User: The target is a Sel1 repeat family protein from Alphaproteobacteria, possibly just one domain of it. What site does this 88-residue minibinder face?

Target sequence: MSDNYDEGKAAYDARDYETAFTILKPLAEQGHAEAQYNLGIMYEFGQGIEQDSKEAAKWFYMAAEQGFVKAQYNLGAMYGNGEGVEKDSKEAAQWILMAAEQRHTDAQYKLGLIYGLCEDL

Starting binder: SEASKERNRRAKKELKRIIEDLVIKPHLVDKKDLLNIIEIMQILFDDDESPERSKEKIKELKEYVESQKKISLEQIKEVLKQLVEIFN

This is the structural model for those sequences.
């Protein structure tokens, strides 16, 4: 199941977005959190596919629910500024604090992450 | 939704931990940081599970901090301690 992920990521890193999408999409559909995150990035920036912030948020949400920290940060930021989802300060704060829970850093660093991602609270 | 309520409870728990650490190290917090913490508290406590007295206390602390032209380390520590008590 996850043995294809490295191929998809390598294609993505080489900017072969068509190959990356072909490999990563089935993995994301099967629940692979890193593939879901990468698909979200590809939709957010239109990499090999038409840009679509709503689709990006959907893939980030699935990865975030699995605890993937980068997806939790991205989803929190999207709720904070209303990109791809309706702006929602409570959703933004919740996702960012859940991401902060996974960090083994001091409280000041965690607050900086929250401020930077929830500036419109 | 039940998922959103559970996320809110976890978010409150993590925020409490962050504030508890800052009580020990209040020199890391200035007035702007304190107001940002209080605003996050207001957002998370705007729910059906929080007592009205908690919401009132958060507002009271916000107004107190806003009224201080300069806020001392001792005042910062005291506000942080009172914020921690709201989670109980």
């Amino acid at each position: 199941m996850s043995d294809n992920y490295d191929e998809g990521k390598a294609a993505y890193d080489a900017r072969d977005y068509e190959t990356a999408f072909t490999i990563l999409k089935p993995l994301a559909e099967q629940g692979h959190a890193e593939a879901q995150y990468n698909l979200g990035i590809m939709y957010e920036f239109g990499q090999g596919i038409e840009q679509d912030s709503k689709e990006a948020a959907k893939w980030f949400y699935m990865a975030a629910e699995q605890g993937f920290v980068k997806a939790q940060y991205n989803l929190g930021a999207m709720y904070g500024n209303g990109e791809g989802v309706e702006k929602d300060s409570k959703e933004a704060a919740q996702w960012i604090l859940m991401a902060a829970e996974q960090r083994h850093t001091d409280a000041q660093y965690k607050l900086g992450l929250i401020y930077g991602l929830c500036e419109d609270l | 939704s039940e998922a959103s309520k559970e996320r809110n409870r976890r978010a409150k728990k993590e925020l409490k931990r962050i504030i508890e650490d800052l009580v020990i190290k209040p020199h890391l917090v200035d007035k702007k940081d304190l107001l940002n913490i209080i605003e996050i508290m207001q957002i998370l406590f705007d729910d059906d599970e929080s007592p009205e007295r908690s919401k009132e206390k958060i507002k009271e602390l916000k107004e107190y901090v806003e009224s201080q032209k300069k806020i001392s380390l001792e005042q910062i520590k005291e506000v942080l301690k009172q914020l921690v008590e709201i989670f109980n």

Expert: A mostly helical surface, where the target's hydrophobic L97, L111 and I114 lie among charged and polar residues such as K90, E91, Q94, E101 and K110. The binder meets it mainly with its first two helices. All structures and binding outcomes here are computed predictions, not measurements.

User: The first trial is R7->K/R10->H/I40->R. In binder helix 1, R7 forms a salt bridge with target E91, hydrogen-bonds to Q94 and lies against W95 and M98, while R10 pairs with target E101. In helix 2, I40 rests on target I114. Is predicted binding stronger or weaker?

Expert: Far weaker, so the starting binder remains the parent sequence, the best design so far and the basis for further changes. The variant has no reliable placement. Lost arginine contacts or a charge beside target I114 could be responsible, but these changes are not separated.

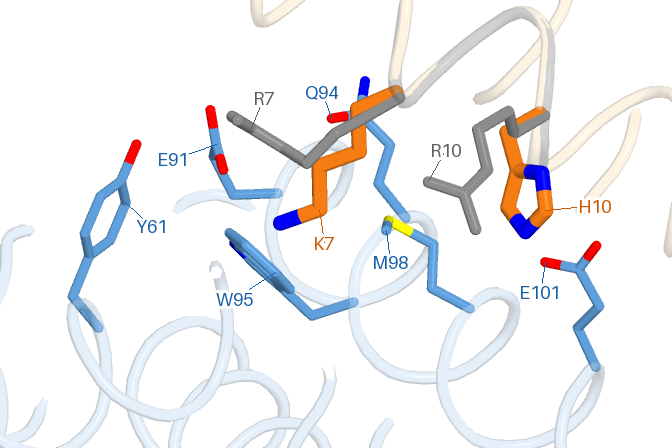
R7->K/R10->H overlaid on the earlier pose near target E91, Q94 and E101, with old side chains gray, new ones orange and target residues blue. Throughout, dashed lines are the polar contacts of just the one model drawn; the text counts only contacts that most of the models share.

User: I40->V alone shortens the binder side chain on target I114. Would you class it as affinity-enhancing, affinity-reducing or neutral?

Expert: Affinity-enhancing in the prediction, and it becomes the parent sequence. V40 lightly brushes target A93, L97, I114, L117 and C118. Binder D33 gains contact with target L111, while binder N36 leaves target Y115. A smaller hydrophobic residue may let helix 2 settle more comfortably.

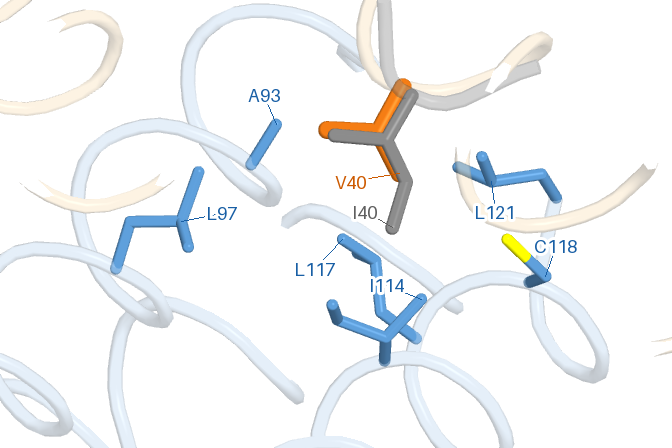
I40->V among target A93, L97, I114, L117 and C118.

User: Next is D33->Q/K70->E/S72->T. Binder D33, in helix 2, lies against target L111, while loop residues K70 and S72 have no lasting target contact. Could this cost some grip?

Expert: No, the predicted grip tightens, and all three changes enter the parent sequence. Q33 only grazes target L111. Removing a charge beside a leucine may help, though the loop changes could also contribute.

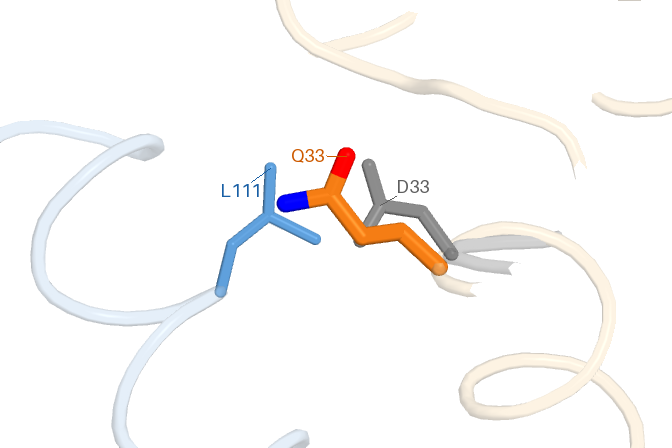
D33->Q beside target L111.

User: S4->V/D21->E alters binder helix 1, where S4 skims target E91 and Q94, and D21 skims target A107. Stronger or weaker?

Expert: Much weaker, as modelled, so the parent sequence stays. No dependable bound arrangement emerges, and such light original contacts do not explain so large a drop.

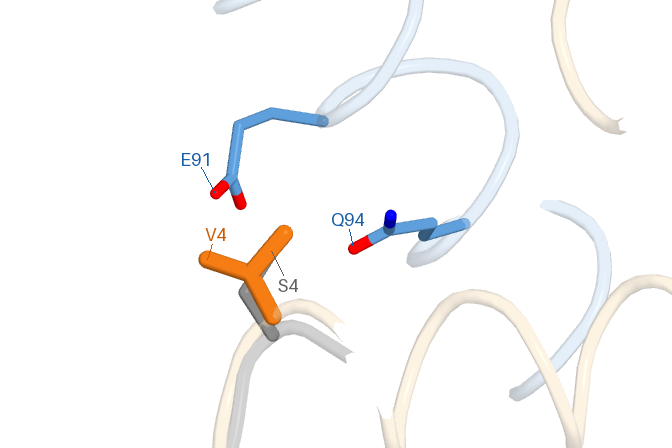
S4->V overlaid on the earlier pose near target E91 and Q94.

User: How would you classify I43->T? Binder I43, in helix 2, sits against target S89 and K90.

Expert: As affinity-reducing in the prediction, and it is not kept. T43 still meets both residues, but threonine is smaller and more polar, so it probably covers the hydrocarbon part of target K90 less well.

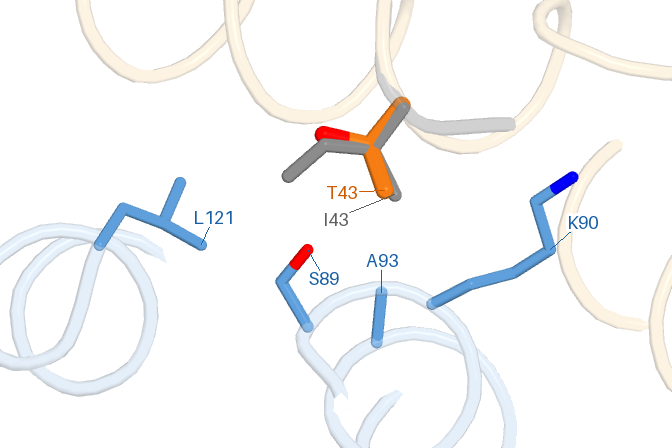
I43->T with target S89, K90, A93 and L121.

User: Could R7->Y/R17->H loosen the hold? Binder R7 engages target E91, Q94, W95 and M98, while R17, further along helix 1, now just reaches target E101.

Expert: Yes, the computed hold loosens greatly, and the parent sequence stands. The variant cannot be placed with confidence. Tyrosine cannot make arginine's salt bridge to target E91, a plausible cause, although this trial alone cannot clear R17->H.

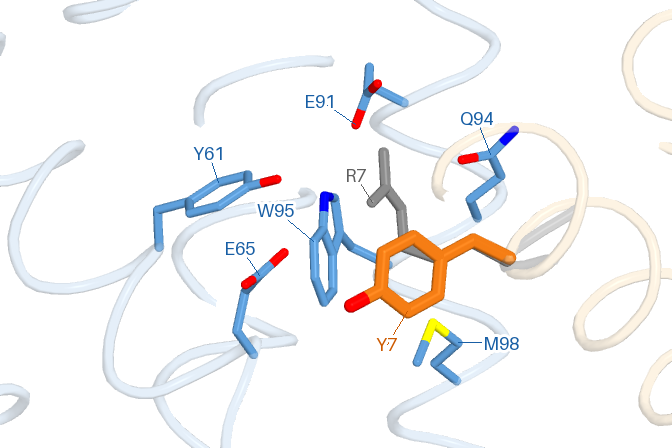
R7->Y overlaid on the earlier pose near target E91, Q94, W95 and M98.

User: In R10->S/N36->Y, binder R10 starts out paired with target E101, and N36 in helix 2 rests on target C118. Which word fits, stronger or weaker?

Expert: Weaker, by a wide predicted margin, so neither change is kept. Y36 contacts target Y115 and C118, but S10 makes no stable contact, and binder E14 loses target A100. The missing salt bridge may outweigh the added packing, or the tyrosine may itself fit poorly.

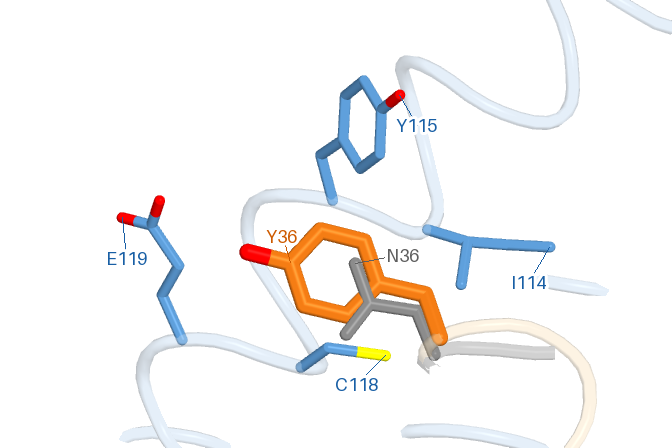
N36->Y near target I114, Y115, C118 and E119.

User: I43->W enlarges the binder residue lying on target S89 and K90. Enhancing, reducing or neutral?

Expert: Neutral for predicted affinity, so the parent sequence keeps I43. W43 retains those contacts and reaches target L117 and C118, while binder I37 and E39 gain target I114 and C118, respectively. However, binder R7 loses its hydrogen bond and packing with target Q94, and binder E14 loses target A100. The gains and losses seem to cancel.

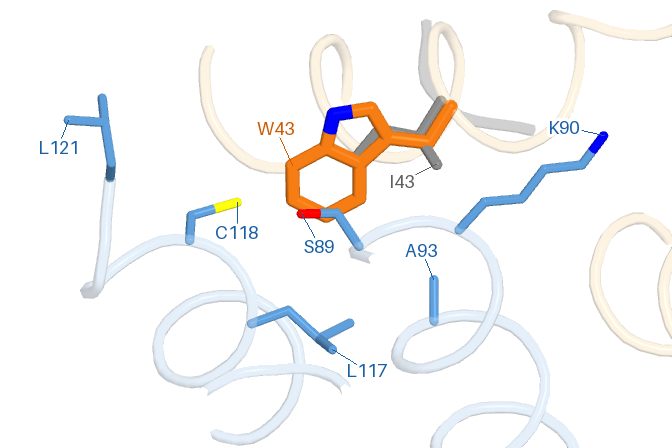
I43->W with target S89, K90, L117 and C118.

User: Take E2->N/S4->E/E74->K. Binder E2 in helix 1 and E74 in helix 4 have no persistent target contact, and S4 grazes target E91 and Q94. Might the grip suffer?

Expert: Yes, it is predicted to loosen sharply, and the changes are dropped. There is no trustworthy pose to inspect. A glutamate at binder position 4 could repel target E91, but the other changes may matter too.

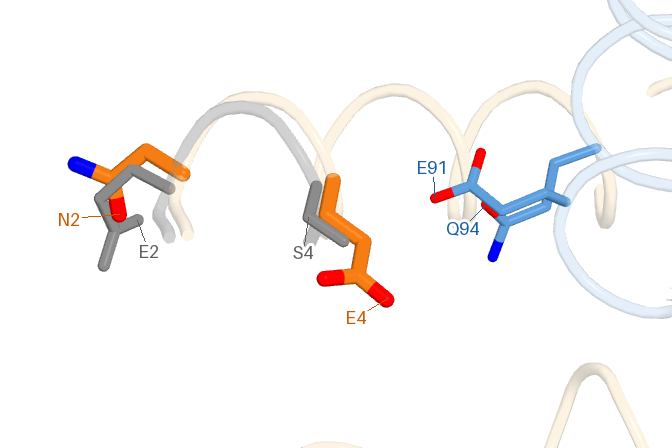
E2->N/S4->E with target E91 and Q94.

User: E14->D shortens a residue in binder helix 1 that lies along target L97, A100 and E101 and forms a salt bridge with K110. Stronger or weaker?

Expert: Far weaker by prediction, so E14 stays. D14 loses the bridge and sits against the like-charged target E101. Binder R10 also loses its bridge to E101, and binder L22 leaves target A107, although binder I43 gains target L121. Glutamate's extra methylene apparently carries the charge past the target's E101 to its K110, so keeping the charge alone is not enough.

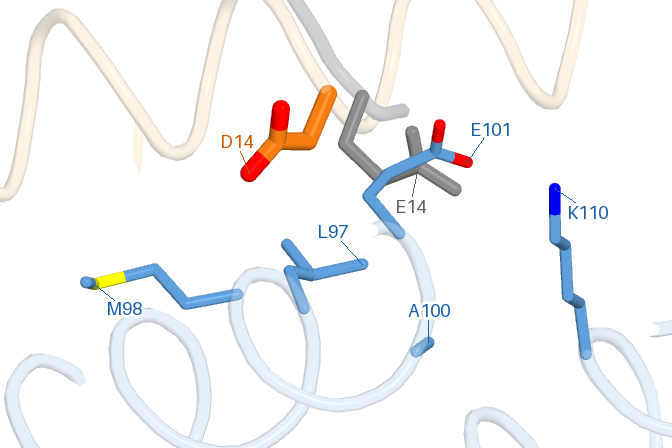
E14->D near target L97, A100, E101 and K110.

User: Where does R17->H/K32->V fall? Binder R17 brushes target E101, and K32 in helix 2 forms a salt bridge with target E119.

Expert: It is computed to be neutral, leaving the parent sequence as it is. Neither new residue holds a target contact, so that bridge looks dispensable here. Tolerance of R17->H also points toward R7->Y as the trouble in their earlier pairing.

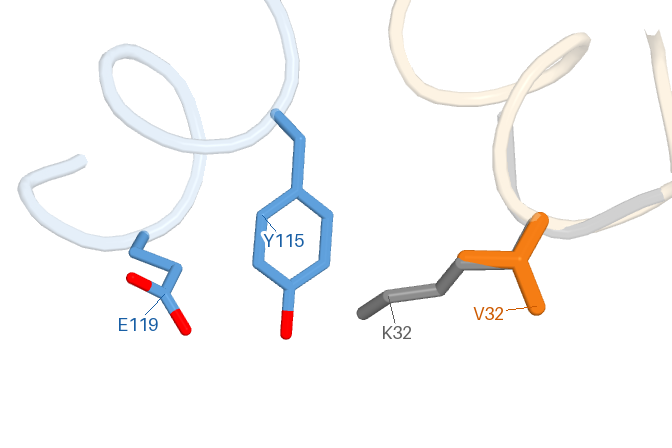
K32->V near target Y115 and E119.

User: Could L15->I/D47->N cost grip? Binder L15 in helix 1 rests on target L97, and the binder's loop residue D47 just reaches target K90.

Expert: Yes, a great deal in the prediction, and neither change carries forward. The bound position is uncertain. Isoleucine branches closer to the backbone and might fit poorly against target L97, but the loop change cannot be excluded.

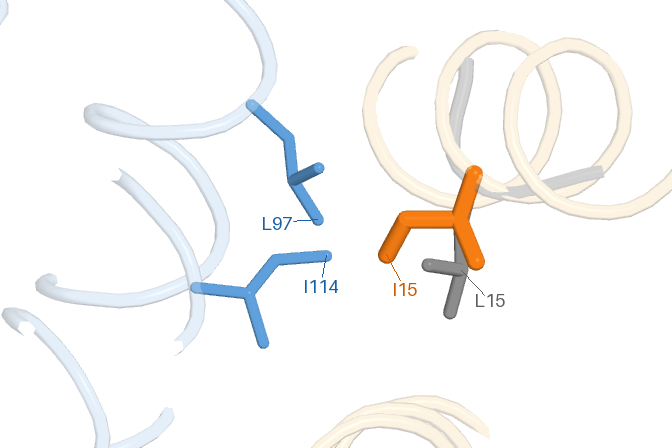
L15->I overlaid on the earlier pose near target L97 and I114.

User: S4->R/I24->K changes binder helix 1. S4 lightly meets target E91 and Q94, and I24 has no regular target contact. Stronger or weaker?

Expert: Stronger, as predicted, and both changes join the parent sequence. R4 forms salt bridges with target D88 and E91 and lies against K90 and E91, while K24 stays off the interface. A long, positive side chain reaching this acidic patch is the likely reason, though it is not tested alone.

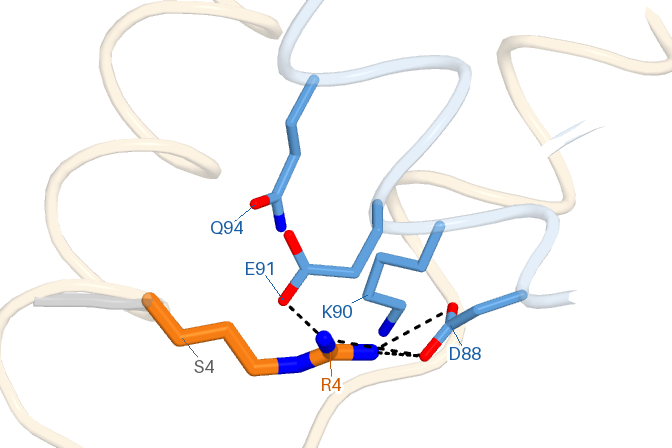
S4->R with target D88, K90, E91 and Q94.

User: Classify N8->E/K32->Q/V40->L. Binder N8 in helix 1 hydrogen-bonds to target Q94, binder K32 meets target Y115 and pairs with E119, and binder V40 skims the patch around target L97 and I114.

Expert: Strongly affinity-reducing, as modelled, so the parent sequence holds. E8 only grazes target K90 and Q94, and Q32 disengages. Binder L40 and L44 now contact target L97, and binder I43 reaches target L121. Meanwhile, binder R4 and Q33 lose their packing on target K90 and L111, respectively, and binder R7 loses its hydrogen bond to target Q94. The lost hydrogen bonds, or a bulkier leucine shifting helix 2, could explain the decline.

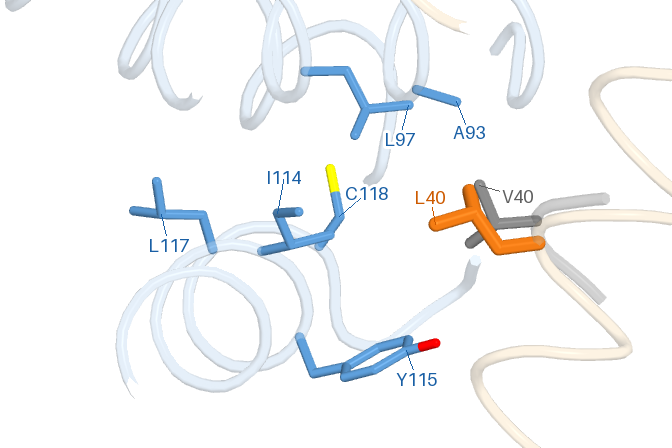
V40->L among target A93, L97, I114 and L117.

User: H27->E alters a binder loop residue with no sustained target contact. Could the grip slip?

Expert: No, the expected grip stays about as before, and the parent sequence keeps H27. E27 does not engage the target either, which probably explains the indifference.

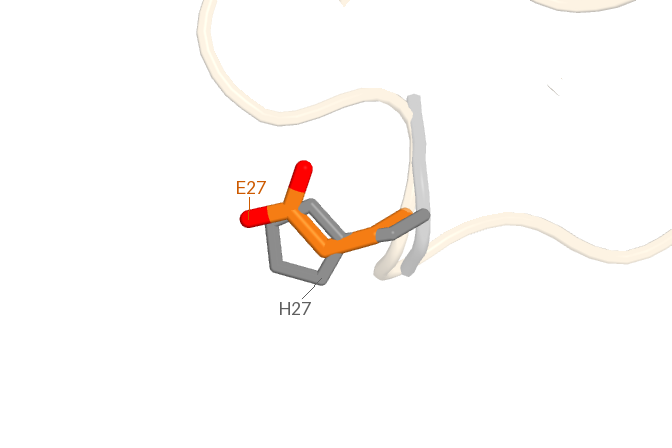
H27->E, with no target residue near enough to draw.

User: Now R4->M/A11->G. Binder R4 pairs with target D88 and E91, and A11 in helix 1 nestles against target Q94 and L97. Stronger or weaker?

Expert: Predicted binding is much weaker, and the variant is set aside. No convincing pose results. Methionine cannot form salt bridges, while glycine removes a packing methyl group and tends to destabilize helices, so either change could be responsible.

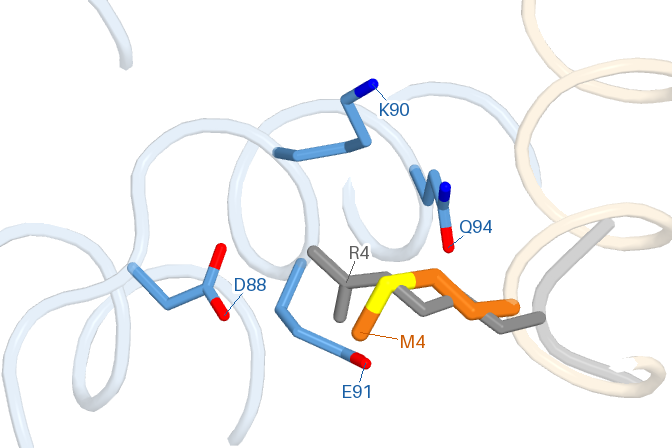
R4->M overlaid on the earlier pose near target D88, K90 and E91.

User: R4->Y/N8->G/R10->N replaces the binder residues that bridge to target D88 and E91, hydrogen-bond to Q94 and pair with E101, respectively. Enhancing, reducing or neutral?

Expert: Heavily affinity-reducing in the prediction, so the parent sequence is unchanged. Y4 lies against target K90, E91 and Q94 without salt bridges, G8 scarcely meets target Q94, and N10 has no stable contact. Binder K32 also loses its bridge to target E119. Packing probably cannot replace so much polar pairing, though no single change can be blamed.

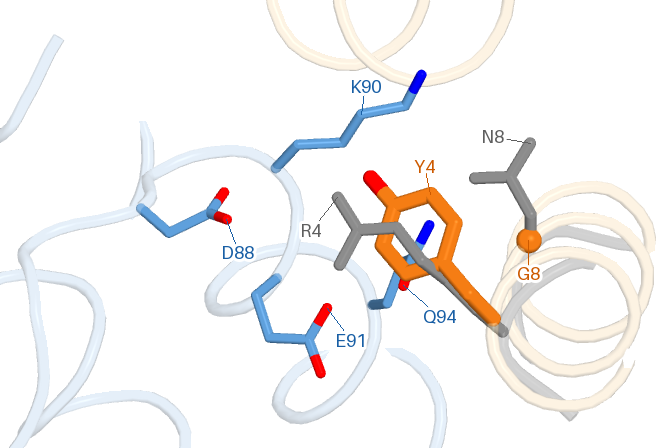
R4->Y/N8->G with target D88, K90, E91 and Q94.

User: Which design is best overall, and what does this target want from a binder?

Expert: The best carries S4->R/I24->K/D33->Q/I40->V/K70->E/S72->T. It is predicted to bind far better than the starting binder, with a confidently modelled interface.

Final sequence: SEARKERNRRAKKELKRIIEDLVKKPHLVDKKQLLNIIEVMQILFDDDESPERSKEKIKELKEYVESQKEITLEQIKEVLKQLVEIFN

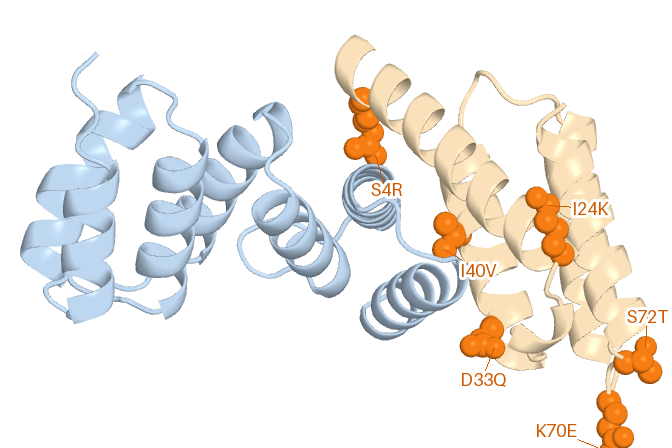
The whole final complex, with the target pale blue, the binder pale orange and side chains that differ from the start as orange spheres.

The predictions favor long charged side chains along binder helix 1: R4 facing target D88 and E91, R7 facing E91, R10 facing E101, and E14 reaching K110. Binder R7 and N8 add hydrogen bonds to target Q94. Of these positions, only 14 is tested alone, and it prefers glutamate to the shorter aspartate.

Alongside runs a packing surface, with binder A11 and L15 on target L97, binder I18 on target I114, and binder L22, Q33 and I37 on target L111. In helix 2, the predictions favor a compact valine at position 40 and a substantial hydrophobic residue at 43, where tryptophan matches isoleucine and threonine falls short. Binder positions 17, 27 and 32 tolerate some substitution.

They argue against shortening E14 and, less certainly because the changes come in groups, against removing the arginines at 4, 7 and 10, introducing glycine into helix 1, or enlarging position 40.